The starting design is a 124-residue nanobody that sits against a mostly helical face of its target, an antitoxin VbhA domain-containing protein from Rhizobiaceae. All structures and binding outcomes here are computed, not measured in an assay.

Target sequence: MSWKSKVIGCFGNVDSSSRTLDEGNARDLILEAKIAGASFEELEREMVWNLYRKGATREQMDKQIDHARRLWSPS

Starting nanobody: QVQLVESGGGLVQPGGSLRLSCVASGFSVSTLDSYYMGWFRQAPGKEREGLSLITVGGGGYTSYSDSVKGRFTISRDNAKNTVYLQMNSLKPEDTAVYYCVALLFIRGRYYLYWGQGTQVTVSS

Folding the sequences together gives this model.
Amino acid sequence: MSWKSKVIGCFGNVDSSSRTLDEGNARDLILEAKIAGASFEELEREMVWNLYRKGATREQMDKQIDHARRLWSPS
Amino acid sequence: QVQLVESGGGLVQPGGSLRLSCVASGFSVSTLDSYYMGWFRQAPGKEREGLSLITVGGGGYTSYSDSVKGRFTISRDNAKNTVYLQMNSLKPEDTAVYYCVALLFIRGRYYLYWGQGTQVTVSS
Repeated sequence: MSWKSKVIGCFGNVDSSSRTLDEGNARDLILEAKIAGASFEELEREMVWNLYRKGATREQMDKQIDHARRLWSPS
Repeated sequence: QVQLVESGGGLVQPGGSLRLSCVASGFSVSTLDSYYMGWFRQAPGKEREGLSLITVGGGGYTSYSDSVKGRFTISRDNAKNTVYLQMNSLKPEDTAVYYCVALLFIRGRYYLYWGQGTQVTVSS
């Protein structure tokens, strides 16, 4: 299974409740994507697709993608 | 201001085909960091369903929901700021209002814009 199939479980929550803050699963997904050679742009495309198809608001999309960006580049 | 104008909807028999078009205006590909265009639909009594999304200005990456994968194809003409949805093997379940959407990334934020919708009816 590719890391792409896991994106909806980690970042696809259109409700701003607790699932948007599951950092352990999100960090594991990001590591798996990096090991597979994905760029952040590729992760972002998958996140946009999953949030879009679930009807995410602009605020939800901005929040989730900003969160993933911070996890991708923690330095 | 962003405007999206759909066309190509109508009445079709099961197993038939339709091609939807959406012309976008009010923005330019060269001024955006990243943006997408795509399609939603909403059938009576059902939640809106995102069908497809295509990236614009780059490699043209596409995504499809499982409900339409293999039957619907999204494509884009960048010179005309137009996206298409080729819908094949249509079923009565595909009857819905189809909306073109644009998802723009402007100054660090995503903005979603909707067209007026076009009716597709697949009659048994």

Residues are numbered sequentially along each chain, without an antibody numbering scheme. The binder's framework and CDR2 loop cover target W49 and Y52, with CDR2 also reaching target R45. CDR1 rests on target V48, while CDR3 spreads across target E44, V48, Y52, R58, M61, D62 and I65. Each step edits the working design, meaning the best binder so far.

What do L53H and R109Y do together? Binder L53 lies against target W49 and Y52, while R109 forms a salt bridge with target D62, near the like-charged R58. Computed binding goes down sharply, and no reliable pose emerges. Polar histidine may suit the aromatic patch poorly, but the salt bridge is removed too.

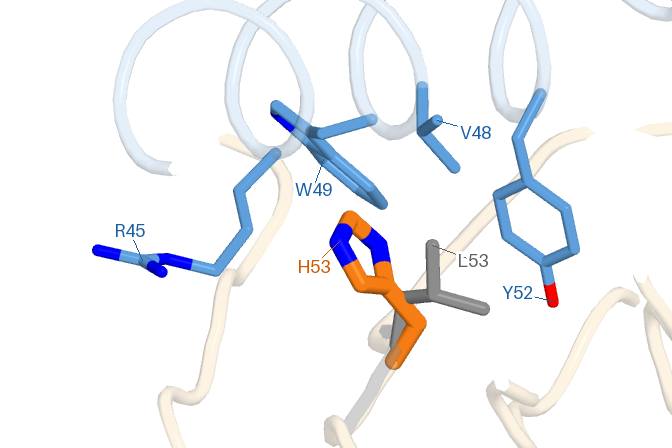
L53H is laid onto the earlier pose, with the old side chain gray, the new one orange and target R45, V48, W49 and Y52 blue. Each close-up shows one of several predicted models, with close polar atoms joined by dashes; the text goes by what most predictions agree on, which may be fewer bonds.

How about L53V with Y61V? Both sit in CDR2, where L53 meets the target's aromatic pair and Y61 leans on target R45. Predicted binding is greatly reduced. The nanobody's placement becomes uncertain, perhaps because two shorter side chains leave too little surface against the helix.

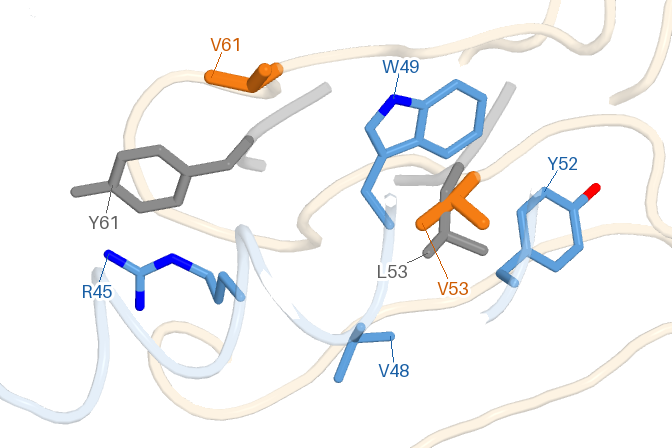
L53V and Y61V are shown with target R45, V48, W49 and Y52.

What comes of Y61F and G108R? Binder Y61 rests on target R45, and G108 in CDR3 only grazes target D62. Predicted binding is essentially unchanged, so neither edit is kept. Both new residues make the same contacts as before, suggesting that the tyrosine's hydroxyl adds little.

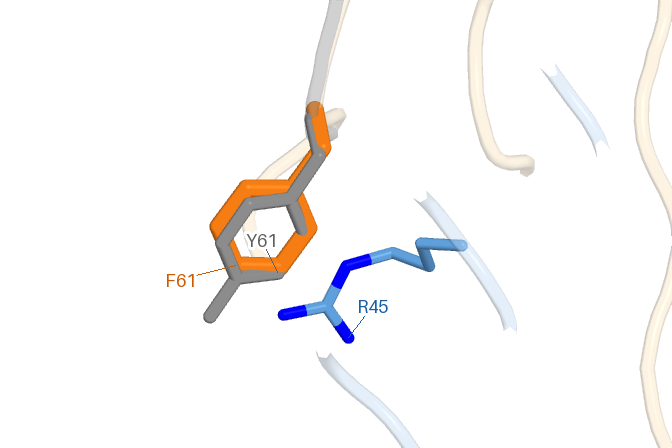
Y61F is shown beside target R45.

Does F105K make a difference? This CDR3 phenylalanine only brushes target R69. The modelled interface improves, and the edit joins the working design. K105 forms a salt bridge with target E44, which probably outweighs the cost of sitting near the target's positive R69.

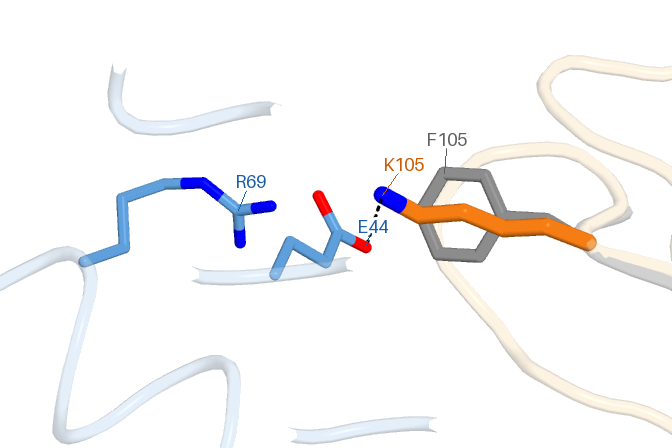
F105K appears with target E44 and R69.

What if L53V is paired with Y61W? Binder L53 contacts target W49 and Y52, and Y61 contacts target R45. This variant is expected to be a much weaker binder, and it has no dependable pose. L53V has now fared badly alongside both a small and a large residue at binder position 61, which casts suspicion on it without isolating it.

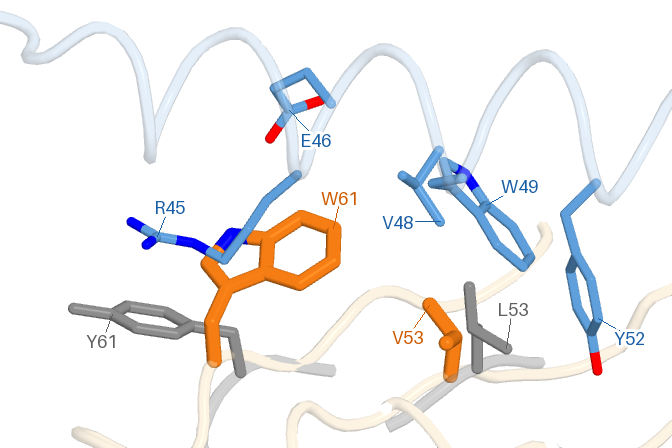
L53V and Y61W appear with target R45, E46, V48, W49 and Y52.

What does K105A do alone? The binder's lysine pairs with target E44, close to R69. Computed binding goes down, so K105 stays. Alanine makes no lasting contact, and binder R109 stops packing against target D62. The result supports the idea that the lysine's salt bridge is useful.

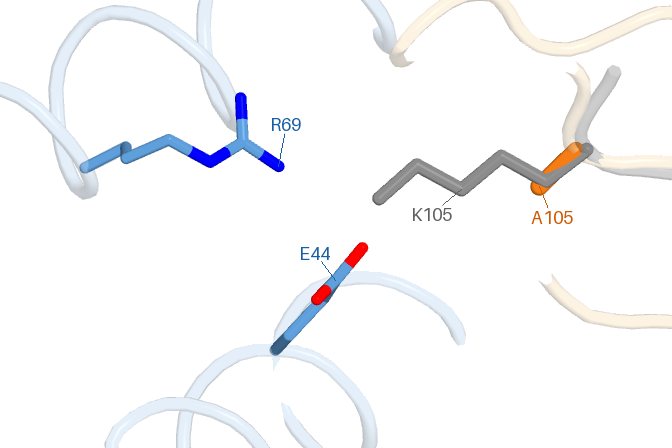
K105A is drawn with target E44 and R69.

How do R109N and Y110L fare? In CDR3, R109 now lies against target D62 and pairs with D66. Binder Y110 covers target V48, M61 and I65, hydrogen-bonds to E44 and makes a backbone hydrogen bond with D62. The modelled interface deteriorates badly, leaving no trustworthy pose. Losing the charge, the aromatic ring or its hydroxyl could each contribute.

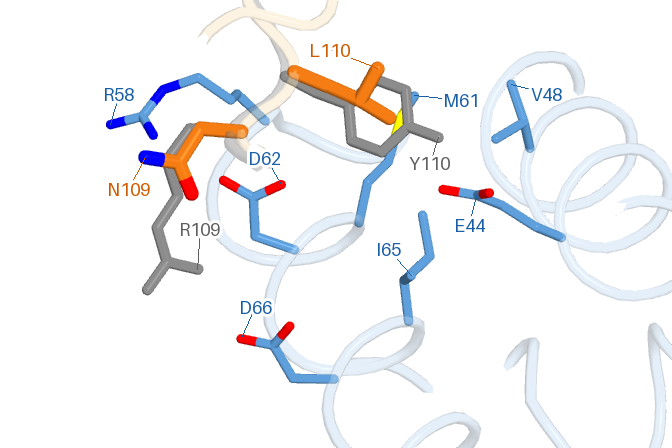
R109N and Y110L are shown with target E44, V48, R58, M61, D62, I65 and D66.

What happens with G38D and L103V? G38 in CDR1 lightly touches target Y52, and L103 in CDR3 rests on target M61. The pair is predicted to diminish binding severely, and the pose is unresolved. Aspartate may bring bulk and charge into a tight space, though the shorter valine could also matter.

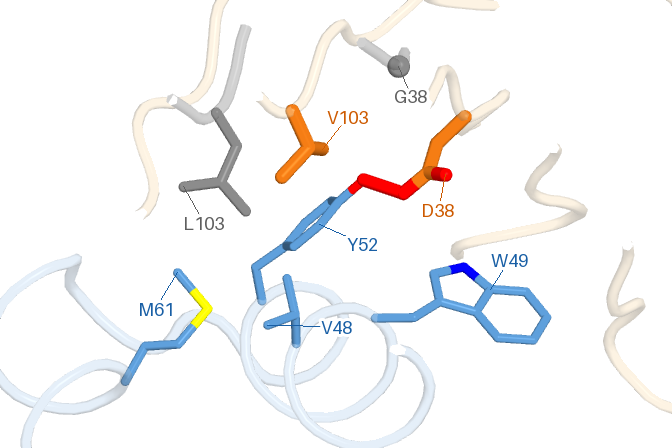
G38D and L103V appear with target V48, W49, Y52 and M61.

And L103E by itself? The edit replaces the binder leucine that meets target M61. Predicted binding is heavily reduced. No convincing pose remains, plausibly because a carboxylate is costly to bury against a nonpolar methionine.

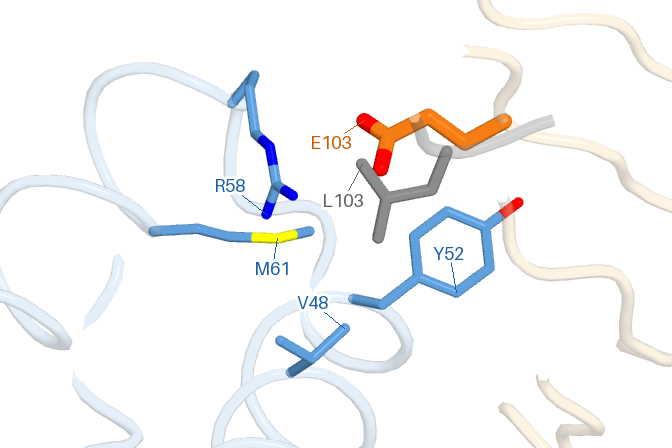
L103E is drawn with target V48, Y52, R58 and M61.

What about L103D? The same leucine, against target M61, now gives way to a shorter acid. Computed binding goes down steeply, again without a settled pose. Since acids of both lengths behave alike, this site probably needs a hydrophobic side chain.

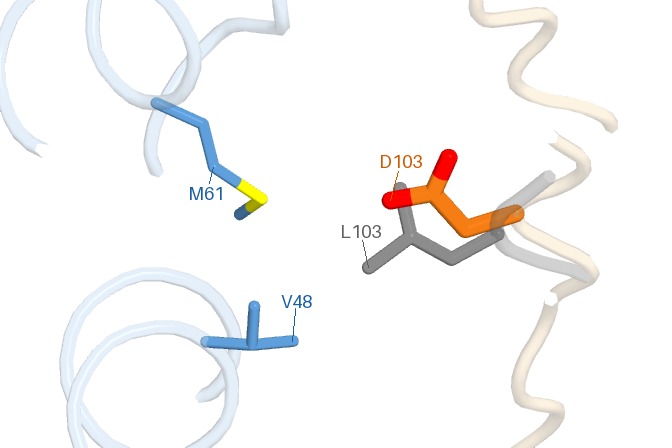
L103D is laid onto the earlier pose beside target V48 and M61.

Where do K105A and Y111F lead? Binder K105 pairs with target E44, and Y111 in CDR3 lies along target R58. The variant is expected to be a weaker binder. F111 keeps its contact, but the salt bridge disappears, as does binder R109's packing on target D62. This mirrors K105A alone, making alanine the likely cause.

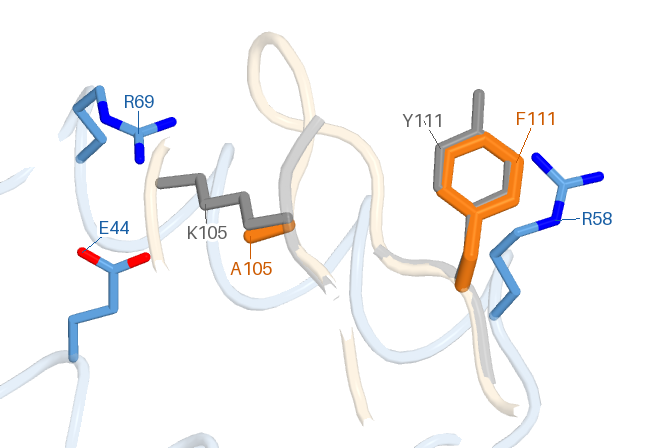
K105A and Y111F are shown with target E44, R58 and R69.

What is the effect of G57L with V101T? G57 in CDR2 has no regular contact with the target, while V101 in CDR3 sits against target Y52. Computed binding goes up, and both edits are carried forward. T101 hydrogen-bonds to target Y52, and binder L112 gains packing there, although binder S52 loses its backbone bond to that tyrosine and Y110 leaves target I65. L57 makes no lasting contact, so threonine's hydroxyl is a plausible explanation, but this step cannot separate the edits.

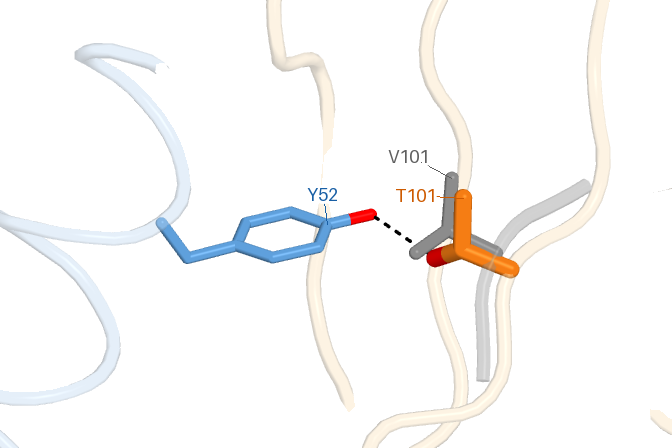
V101T is shown beside target Y52.

How does the interface take R109W and Y110W? Binder R109 now only skims target D62, while Y110 covers target V48 and M61 and bonds to E44 and D62. Predicted binding is reduced. W109 rests on target D62, and W110 packs broadly and keeps the backbone bond, but loses the hydrogen bond to target E44. Added bulk may not make up for that polar contact.

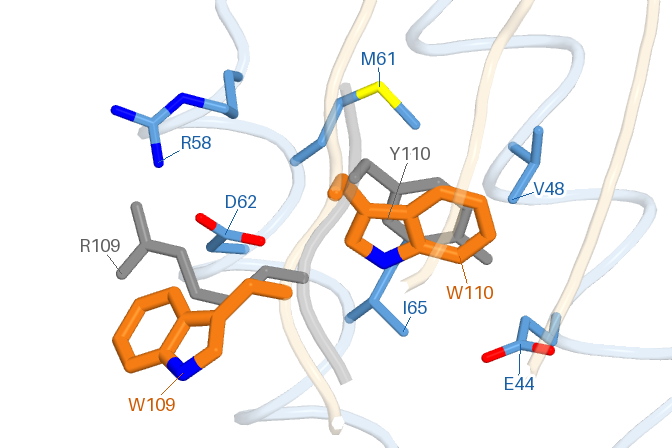
R109W and Y110W appear with target E44, V48, R58, M61, D62 and I65.

What follows from T101N and Y110D? Binder T101 hydrogen-bonds to target Y52, and Y110 spans target E44, V48, M61 and D62. The modelled interface deteriorates severely, with no clear pose. Aspartate removes the ring and would put negative charge near two target acids, a likely penalty whatever asparagine contributes.

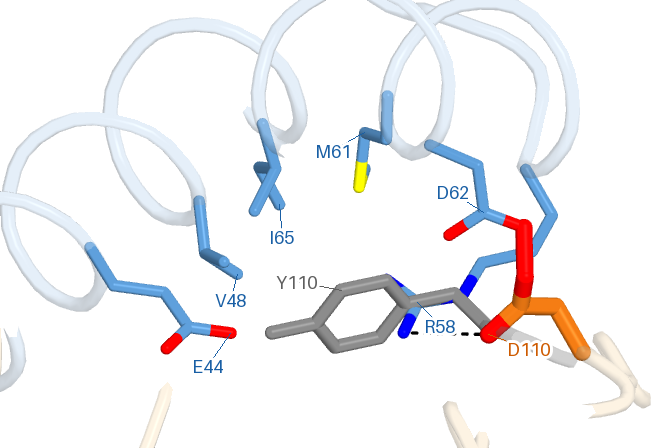
Y110D is drawn with target E44, V48, R58, M61, D62 and I65.

Do G38I and L53I change the picture? Binder G38 just reaches target Y52, and L53 lies against target W49 and Y52. These edits are predicted to diminish binding greatly, and the nanobody cannot be placed with confidence. Crowding at the former glycine is one possible cause, and isoleucine's different branching at position 53 is another.

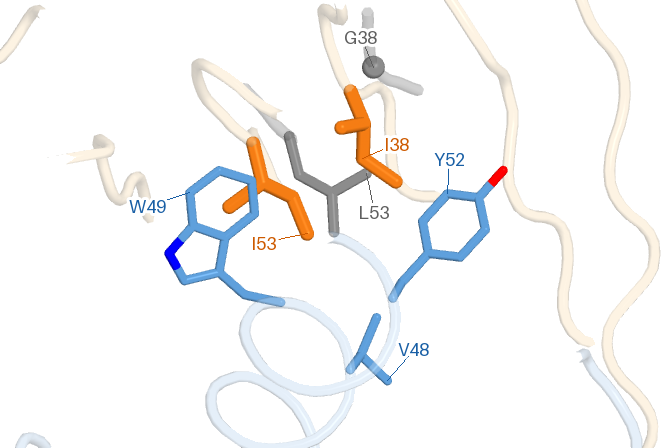
G38I and L53I are shown with target V48, W49 and Y52.

What about L53T with K105N? Binder L53 meets the target's aromatic pair, and K105 pairs with target E44. Computed binding goes down a long way. T53 still touches both aromatics, and binder T101 and Y110 gain packing on target Y52 and I65 respectively, but N105 has no stable partner. The loss exceeds that seen with K105A, hinting that the smaller, more polar T53 also carries a cost.

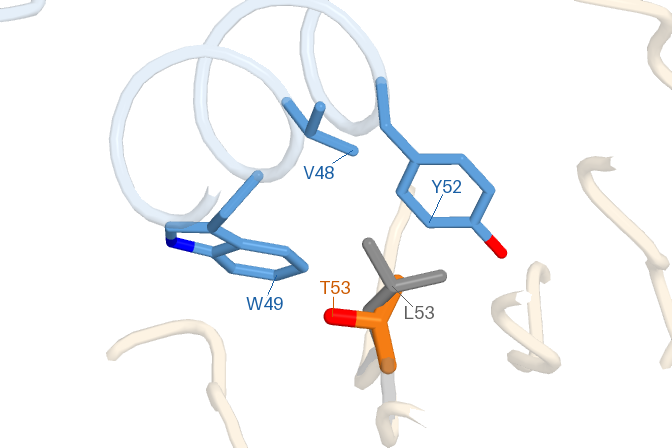
L53T appears with target V48, W49 and Y52.

How do L103I and Y111T play out? Binder L103 rests on target M61, and Y111 on target R58. Predicted binding is improved, and both enter the working design. I103 packs against target Y52 instead, while T111 only grazes target R58. Binder F40 gains a backbone hydrogen bond to target Y52, and T101 adds packing there as L112 loses it. Binder L53 also reaches target V48. A snugger fit around the tyrosine may explain the gain, though neither edit can be credited alone.

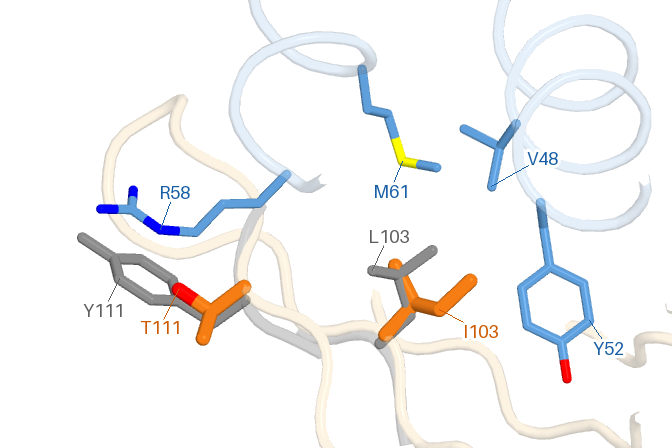
L103I and Y111T are drawn with target V48, Y52, R58 and M61.

What do T101Y and Y110N bring? Binder T101 bonds to and packs against target Y52, while Y110 contacts target E44, V48, M61, D62 and I65. The variant is expected to be a far weaker binder and is not kept. It lacks a reliable pose, possibly because tyrosine overfills one site while asparagine underfills the other.

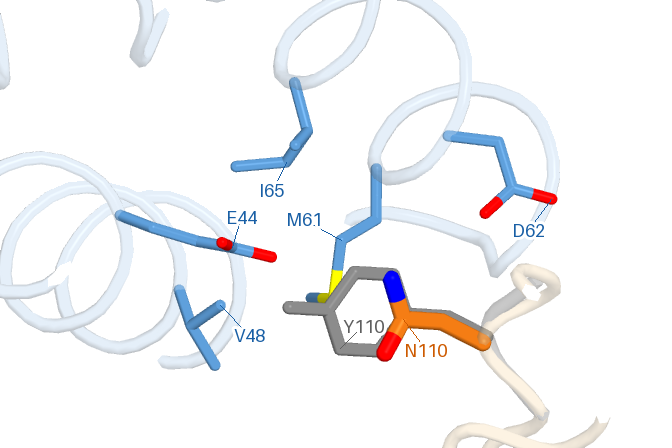
Y110N is laid onto the earlier pose with target E44, V48, M61, D62 and I65.

The best design overall carries G57L, V101T, L103I, F105K and Y111T. It is expected to be a much stronger binder than the start, and its interface is modelled with confidence.

Final nanobody: QVQLVESGGGLVQPGGSLRLSCVASGFSVSTLDSYYMGWFRQAPGKEREGLSLITVLGGGYTSYSDSVKGRFTISRDNAKNTVYLQMNSLKPEDTAVYYCTAILKIRGRYTLYWGQGTQVTVSS

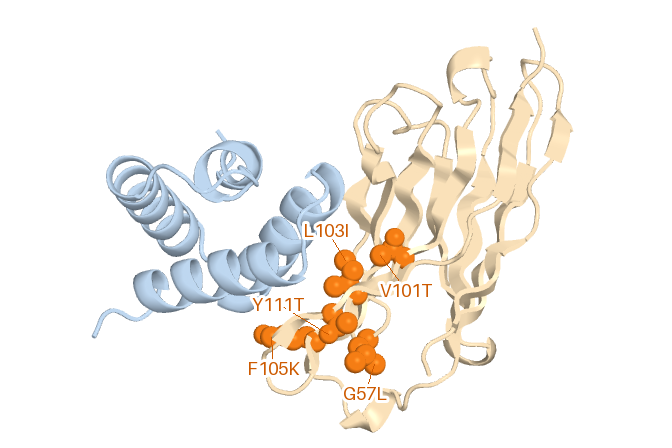
The whole final complex shows the target in pale blue and the binder in pale orange, with side chains that differ from the start as orange spheres.

Against this target, the predictions favor a close, uncharged fit around its W49 and Y52. On the binder, that means leucine at 53, a small hydrogen-bonding threonine at 101 and a hydrophobic residue such as isoleucine at 103, supported by framework W39 and F40. They also favor lysine at 105 to pair with target E44, and tyrosine at 110 to bond with that acid while covering target V48, M61 and I65. Binder R109 suits target D62 and D66, and either tyrosine or phenylalanine at binder position 61 serves against target R45.

The clearest things to avoid in the binder are an acid at 103 and the loss of K105. Replacing L53 or Y110, or enlarging G38, also consistently accompanies weaker predicted binding, although those edits only ever appear alongside another.